# Designing an antibody against a DUF4250 protein

The surface covered by this antibody combined a long loop near the target's N-terminus with parts of several helices and the turns between them. The target was a DUF4250 domain-containing protein from Eubacteriales, possibly just one domain of it.

Target sequence: MIQRRFIMYQNIPNDPVMLLSFVNTQLRDYFTTLDLFCENFNVDRSELEEKLKSIDYEYNAATNQFV

Starting antibody Fv: VH: QVQLQESGPGLVKPSETLSLTCTVSGGSSDIRGLIWGWIRQPPGKGLEWIGSIQYPIGTVYNPSLKSRVTISVDTSKNQFSLKMNSMTAADTAVYYCARIQQYQEGWGSDNVSLMFAYWGQGTLVTVSS VL: QSALTQPPSVSGAPGQRVAISCTGSSALIGAGNYVHWYQQLPRTAPKLLIYGNTKRASGVPDRFSGSQSGTSASLVITGLQPEDEADYFCQSFDQSTDLSVFGTGTKVTVL

In silico complex, binder last:
Amino acid sequence: MIQRRFIMYQNIPNDPVMLLSFVNTQLRDYFTTLDLFCENFNVDRSELEEKLKSIDYEYNAATNQFV
Amino acid sequence: QVQLQESGPGLVKPSETLSLTCTVSGGSSDIRGLIWGWIRQPPGKGLEWIGSIQYPIGTVYNPSLKSRVTISVDTSKNQFSLKMNSMTAADTAVYYCARIQQYQEGWGSDNVSLMFAYWGQGTLVTVSS
Amino acid sequence: QSALTQPPSVSGAPGQRVAISCTGSSALIGAGNYVHWYQQLPRTAPKLLIYGNTKRASGVPDRFSGSQSGTSASLVITGLQPEDEADYFCQSFDQSTDLSVFGTGTKVTVL
Repeated sequence: MIQRRFIMYQNIPNDPVMLLSFVNTQLRDYFTTLDLFCENFNVDRSELEEKLKSIDYEYNAATNQFV
Repeated sequence: QVQLQESGPGLVKPSETLSLTCTVSGGSSDIRGLIWGWIRQPPGKGLEWIGSIQYPIGTVYNPSLKSRVTISVDTSKNQFSLKMNSMTAADTAVYYCARIQQYQEGWGSDNVSLMFAYWGQGTLVTVSS
Repeated sequence: QSALTQPPSVSGAPGQRVAISCTGSSALIGAGNYVHWYQQLPRTAPKLLIYGNTKRASGVPDRFSGSQSGTSASLVITGLQPEDEADYFCQSFDQSTDLSVFGTGTKVTVL
């Protein structure tokens, strides 16, 4: 059984609620900043923030989470 | 903008171990969490992927080289390294380090790829016969 | 183990169109697999040229285009310029094995 080691190449959800859960999990477990997450996934940070703002979540750098 | 620079000896004796280091500088990139790779190119030949690392998550090696290759990270120096044992003349090549990025087409894509987004200048390693 | 096969060389006169093929197994090219292309100018490191089958990297002129159909991908250069004389490599990532695979490479000669 091959164990996958590059968990970071998982699909990024389109639905904002699912996206929130995915991003916060990745920030908790693997990425110390939002910029590192965006760089690894080749994602525009402004676009990500706009999608989560649409459900009233904003990035808090002190906790490294969208709250 | 991130910059990558390979360093190490340009000449290695047969049967000995190659040790190369890639120093990551520029921008605000932390080496942790990102994906880094080593690629080589024998003179006049094509590109061969050696292996990739995503610290601290894991490492993947080319199966043809796996038995003699180790890739590691030194986060305090913002560096990652390649060790290759039992060098022979066939291992003479330009060695490149690279930063790898994930690709998927848009949000919610079912499929993901990896691409070599930024490359170092390369360093020639000659194995003397 | 898996291979991506390219023609060893192609050539064209300035202003002409050249095409470079990249063929492989369905694990490397096909539904859900993306092909990336690199340009390597003489005595320099490769640089990312095309990614995700069709997207141009920053600063790449629109005379470069990529496509994918079946188990084949293609890089096309229109309006061929002398500075396009280089080696071109395709590359894919096999999600089932986590292996990265480069094509055999194609030398483009401008006549």

All structures and outcomes here came from computer prediction, and none from experiment. Heavy-chain residues carry the prefix H: and light-chain residues L:, numbered sequentially along each chain; unprefixed residues belong to the target. A script chose the changes, and each variant was built on and compared with the current lead, the best design up to that point.

## Variant 1

Proline in place of H:Val60, with valine in place of L:Ser96, came out level in the prediction. In CDR-H2, the proline rested against Ile7 where valine had met Phe6, trading one hydrophobic neighbour for another. Neither residue at L:96 made lasting contact. The starting design remained the lead.

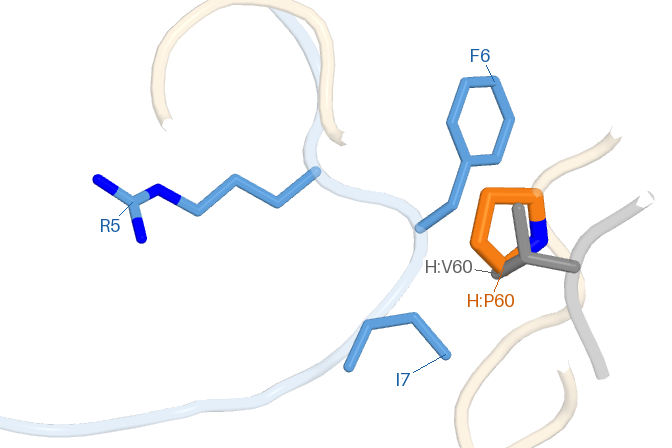
Proline in place of H:Val60 near Arg5, Phe6 and Ile7, with the old side chain gray, the new one orange and the target blue. The close-ups each come from a single predicted structure, whose polar contacts are dashed; only those that persist from model to model count as bonds in the text.

## Variant 2

Tyrosine in place of H:Gln102 left the modelled interaction about as strong. This CDR-H3 position kept its hydrogen bonds to the Gln10 and Asn40 backbones and its contact with Phe41, while exchanging Tyr9 for Ile12. Preserving those bonds may explain why the ring was tolerated. Glutamine stayed.

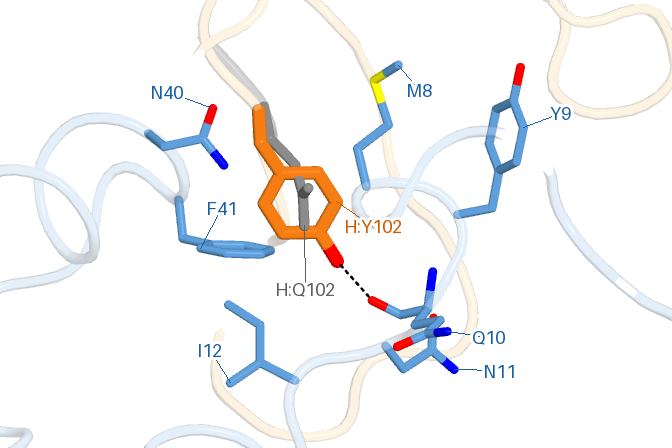
Tyrosine in place of H:Gln102, among Tyr9, Gln10, Ile12, Asn40 and Phe41.

## Variant 3

With proline in place of H:Leu34, the antibody was more likely to bind, by the model. Leucine had touched Leu36 and Asn40, whereas proline kept only Leu36, so contacts did not explain the gain. Proline restricts the backbone and may have steadied CDR-H1. This became the current lead.

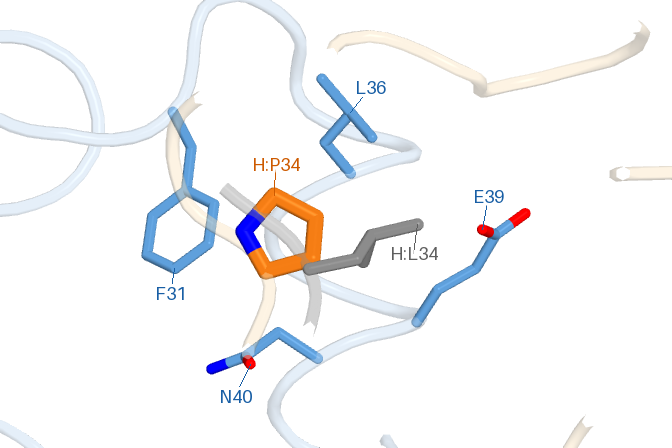
Proline in place of H:Leu34, beside Leu36 and Asn40.

## Variant 4

Phenylalanine in place of both H:Val60 and H:Trp107, plus asparagine in place of H:Gln101, came out ahead in the prediction. H:Phe60 reached Met8, where valine had by now lost steady contact. H:Asn101 kept the hydrogen bond to the Glu39 backbone and leaned toward Asn40.

H:Phe107 gave up tryptophan's hydrogen bond to Glu47 but occupied the same pocket, lined by hydrophobic Ile12, Leu19, Val43 and Leu48, along with Asn14, Glu47 and Lys51. Elsewhere, H:Tyr118 gained a hydrogen bond to Glu39. No single change could be credited, and all three were carried forward.

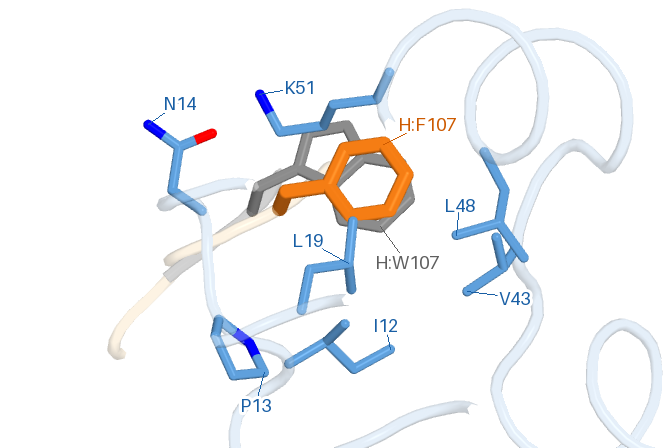
Phenylalanine in place of H:Trp107, surrounded by Ile12, Leu19, Val43, Leu48 and Lys51.

## Variant 5

The modelled interaction became much weaker with histidine in place of H:Gly33, valine in place of H:Ile57 and arginine in place of H:Tyr103. Histidine settled against Tyr30, the shorter valine drew back from Ile7, and arginine retained the Asn42 contact. These modest shifts hardly accounted for the drop, though losing glycine's flexibility might have strained CDR-H1. The changes were discarded.

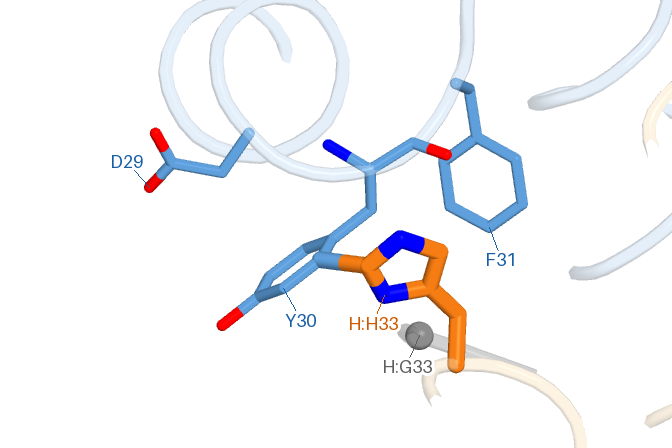
Histidine in place of H:Gly33, near Asp29, Tyr30 and Phe31.

## Variant 6

Serine in place of H:Asp30 and leucine in place of the framework residue L:Tyr51 were together expected to enhance affinity. Before and after, these positions only grazed Tyr30 and Asn42, respectively. However, H:Gln104 moved its hydrogen bond from the backbone of Ile12 to that of Phe41, so the benefit may have been indirect. Both changes joined the current lead.

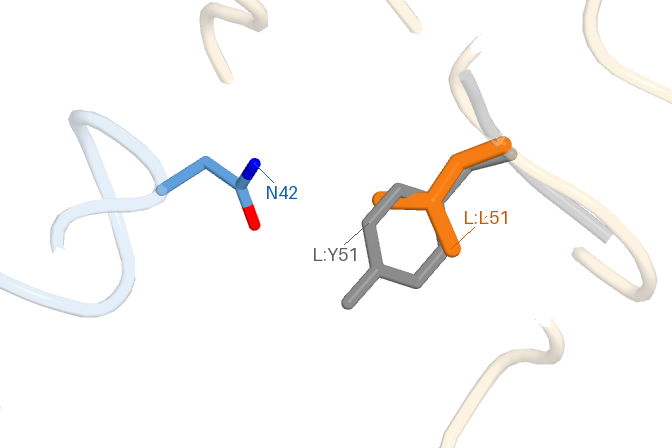
Leucine in place of L:Tyr51, near Asn42.

## Variant 7

Isoleucine in place of H:Val112 made little difference to predicted binding. Both branched side chains lay against Tyr9 and Asn11, and the extra carbon found no new partner. Valine was retained.

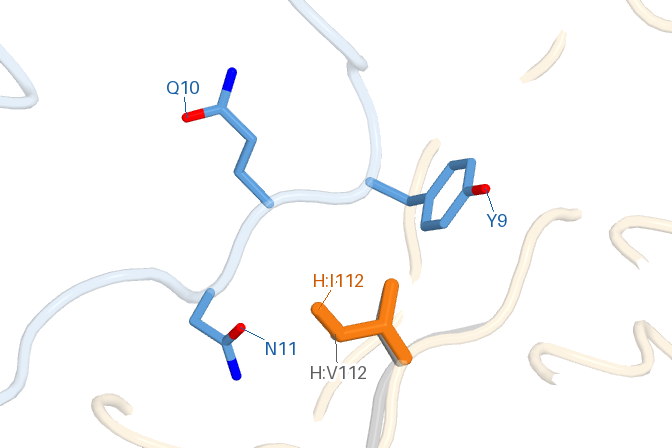
Isoleucine in place of H:Val112, alongside Tyr9 and Asn11.

## Variant 8

Histidine in place of H:Phe107 fell far behind in the prediction. Of the whole pocket that phenylalanine had contacted, histidine touched only Ile12. Its smaller, more polar ring was probably a poor match for the hydrophobic lining. H:Gln104 also lost its bond to Phe41, and the current lead stood.

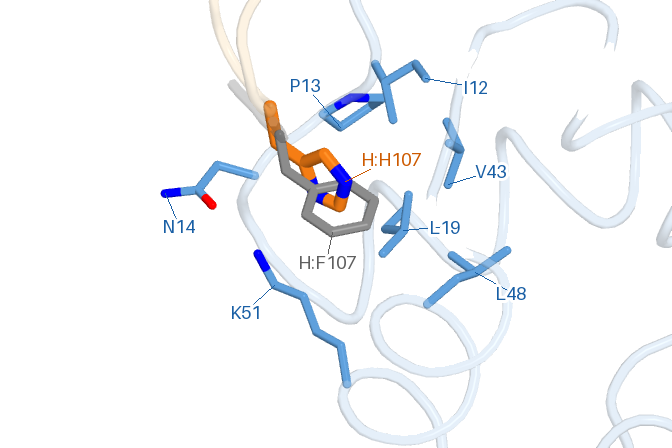
Histidine in place of H:Phe107, with Ile12, Leu19, Val43 and Leu48.

## Variant 9

Leucine in place of H:Pro34, arginine in place of H:Phe107 and alanine in place of H:Gly108 made binding much less likely, by the model. Leucine touched Phe31, as proline now did. Arginine, however, contacted only Asn14, and alanine lost glycine's backbone hydrogen bond with Ile12. A charged group would be costly to bury in that pocket, although the other changes could have shared the blame. None was kept.

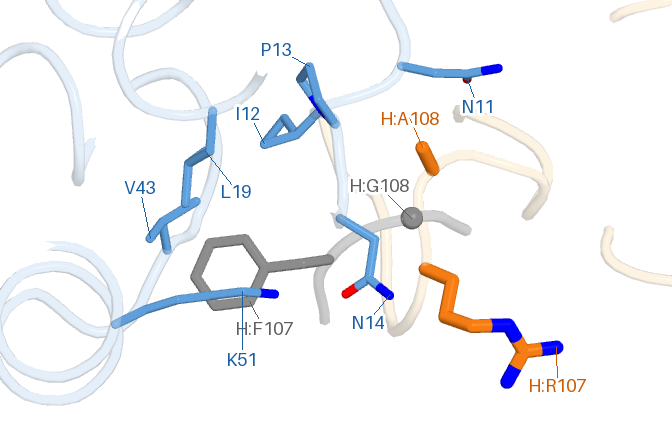
Arginine in place of H:Phe107 and alanine in place of H:Gly108, near Ile12, Asn14 and Leu19.

## Variant 10

Valine in place of H:Gln104 was expected to reduce affinity sharply. It still touched Ile12, but had no amide to bond with the Phe41 backbone. Glutamine's reach and polar tip seemed to help fasten CDR-H3 to the target, and it stayed.

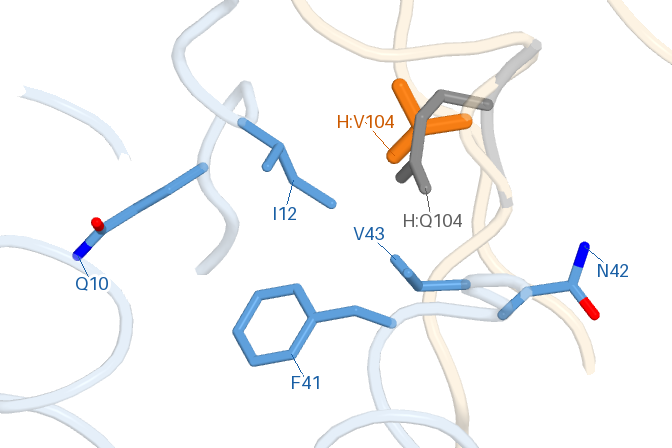
Valine in place of H:Gln104, near Ile12 and Phe41.

## Variant 11

Restoring aspartate in place of H:Ser30, valine in place of H:Phe60 and tryptophan in place of H:Phe107 greatly weakened the modelled interaction. Aspartate merely brushed Tyr30, like serine, and tryptophan contacted the same pocket residues as phenylalanine. Valine held Ile7 but lost Met8, and the bond from H:Gln104 to Phe41 disappeared. Either loss could have contributed, and the current lead was unchanged.

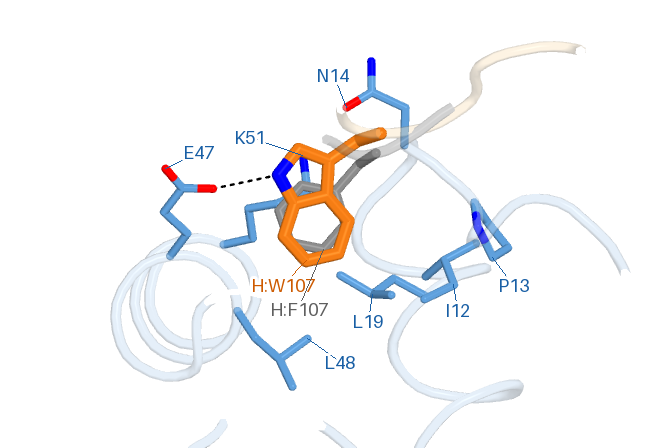
Tryptophan in place of H:Phe107, among Ile12, Leu19, Glu47, Leu48 and Lys51.

## Variant 12

Tyrosine in place of H:Gln54, tryptophan in place of H:Pro56 and tyrosine in place of L:Thr97 strengthened the modelled interaction. Glutamine had touched only Met8, while H:Tyr54 spread across Met8, Tyr9 and Gln10 and hydrogen-bonded to Gln10. H:Trp56 lay against Gln10 and Tyr30, the latter scarcely reached by proline. L:Tyr97 only skimmed Arg5. The broad CDR-H2 rings were a plausible but untested source of the gain, and the trio entered the current lead.

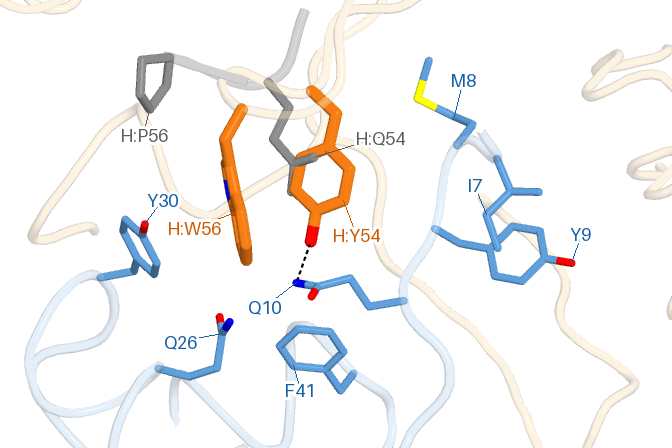
Tyrosine in place of H:Gln54 and tryptophan in place of H:Pro56, with Met8, Tyr9, Gln10 and Tyr30.

## Variant 13

Valine in place of H:Ile57, asparagine in place of H:Phe60 and aspartate in place of L:Ser96 roughly tied with the current lead in the prediction. Asparagine kept Met8 but released Phe6 and Ile7. Valine made firmer contact than isoleucine had, meeting Phe6 and Met8, and perhaps compensated. Aspartate preserved serine's backbone hydrogen bond to Arg5. The changes were not adopted.

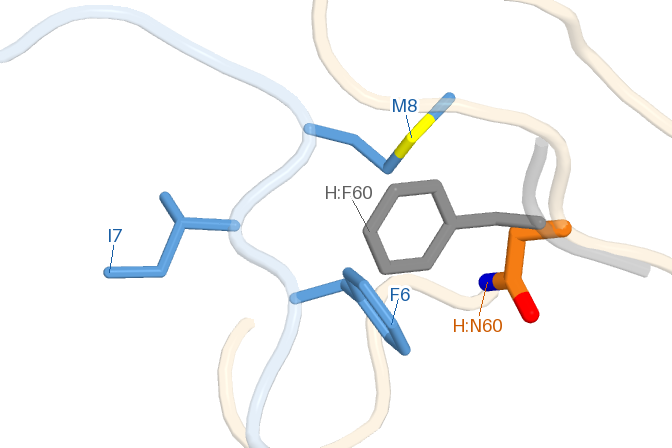
Asparagine in place of H:Phe60, beside Phe6, Ile7 and Met8.

## Variant 14

Binding became far less likely, by the model, with leucine in place of H:Pro34, asparagine in place of H:Phe60 and glutamine in place of H:Asn101. Leucine pressed closer to Phe31 and Asn40. Glutamine kept the Glu39 backbone bond but shifted its packing from Asn40 to Glu39. This time H:Asn60 had no steady contact at all. That loss and the removal of proline were both possible causes, and the variant was dropped.

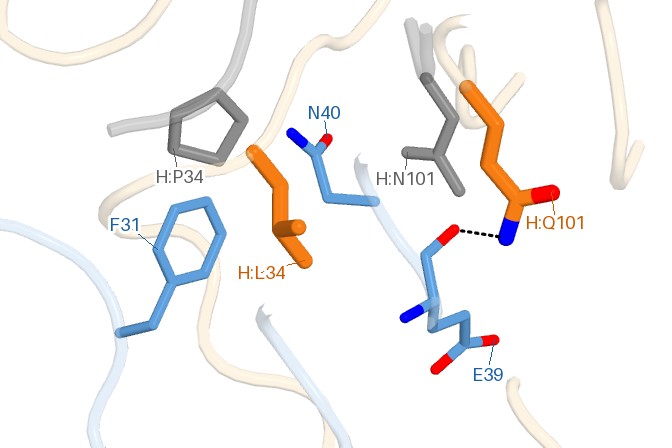
Glutamine in place of H:Asn101 and leucine in place of H:Pro34, near Phe31, Glu39 and Asn40.

## Variant 15

Proline in place of H:Asn101, glutamate in place of H:Phe107 and leucine in place of L:Tyr97 came out far behind in the prediction. The model could not place the antibody reliably, so new contacts could not be read. Glutamate would bring a negative charge to a hydrophobic pocket bordered by Glu47, and proline might distort CDR-H3 near Glu39. The variant was set aside.

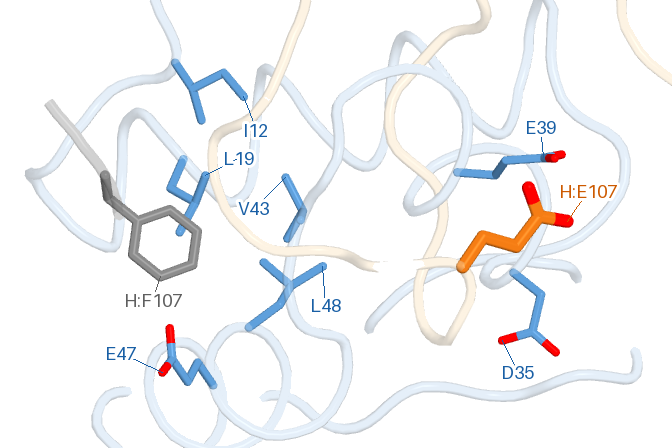
Glutamate in place of H:Phe107, overlaid on the earlier design's pose near Ile12, Leu19, Val43, Glu47 and Leu48.

## What the predictions favored

Variant 12 was the best overall, with a confidently modelled interface and a large predicted advantage over the start.

Final sequences: VH: QVQLQESGPGLVKPSETLSLTCTVSGGSSSIRGPIWGWIRQPPGKGLEWIGSIYYWIGTFYNPSLKSRVTISVDTSKNQFSLKMNSMTAADTAVYYCARINQYQEGFGSDNVSLMFAYWGQGTLVTVSS VL: QSALTQPPSVSGAPGQRVAISCTGSSALIGAGNYVHWYQQLPRTAPKLLILGNTKRASGVPDRFSGSQSGTSASLVITGLQPEDEADYFCQSFDQSYDLSVFGTGTKVTVL

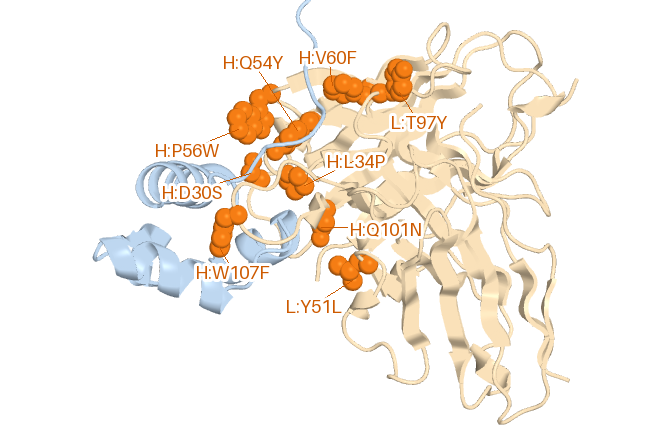
The final complex, with the target pale blue, the antibody pale orange and side chains differing from the start as orange spheres.

The predictions favored a large hydrophobic ring at H:107, in the pocket formed by Ile12, Leu19, Val43 and Leu48. Phenylalanine and tryptophan both fitted. Around it, CDR-H3 held the target's backbone through H:Gln104, H:Gly108, H:Asn101 and H:Gln102, the last replaceable by tyrosine.

Aromatic residues at H:54, H:56 and H:60 covered Phe6 through Gln10 and Tyr30, although they arrived in groups and H:Phe60 was dispensable in one combination. Proline was preferred to leucine at H:34, and serine at H:30 with leucine at L:51 helped as a pair.

The clearest things to avoid were histidine at H:107 and a short, nonpolar valine at H:104. Charged residues at H:107 also looked unfavorable, though they were tried only alongside other changes.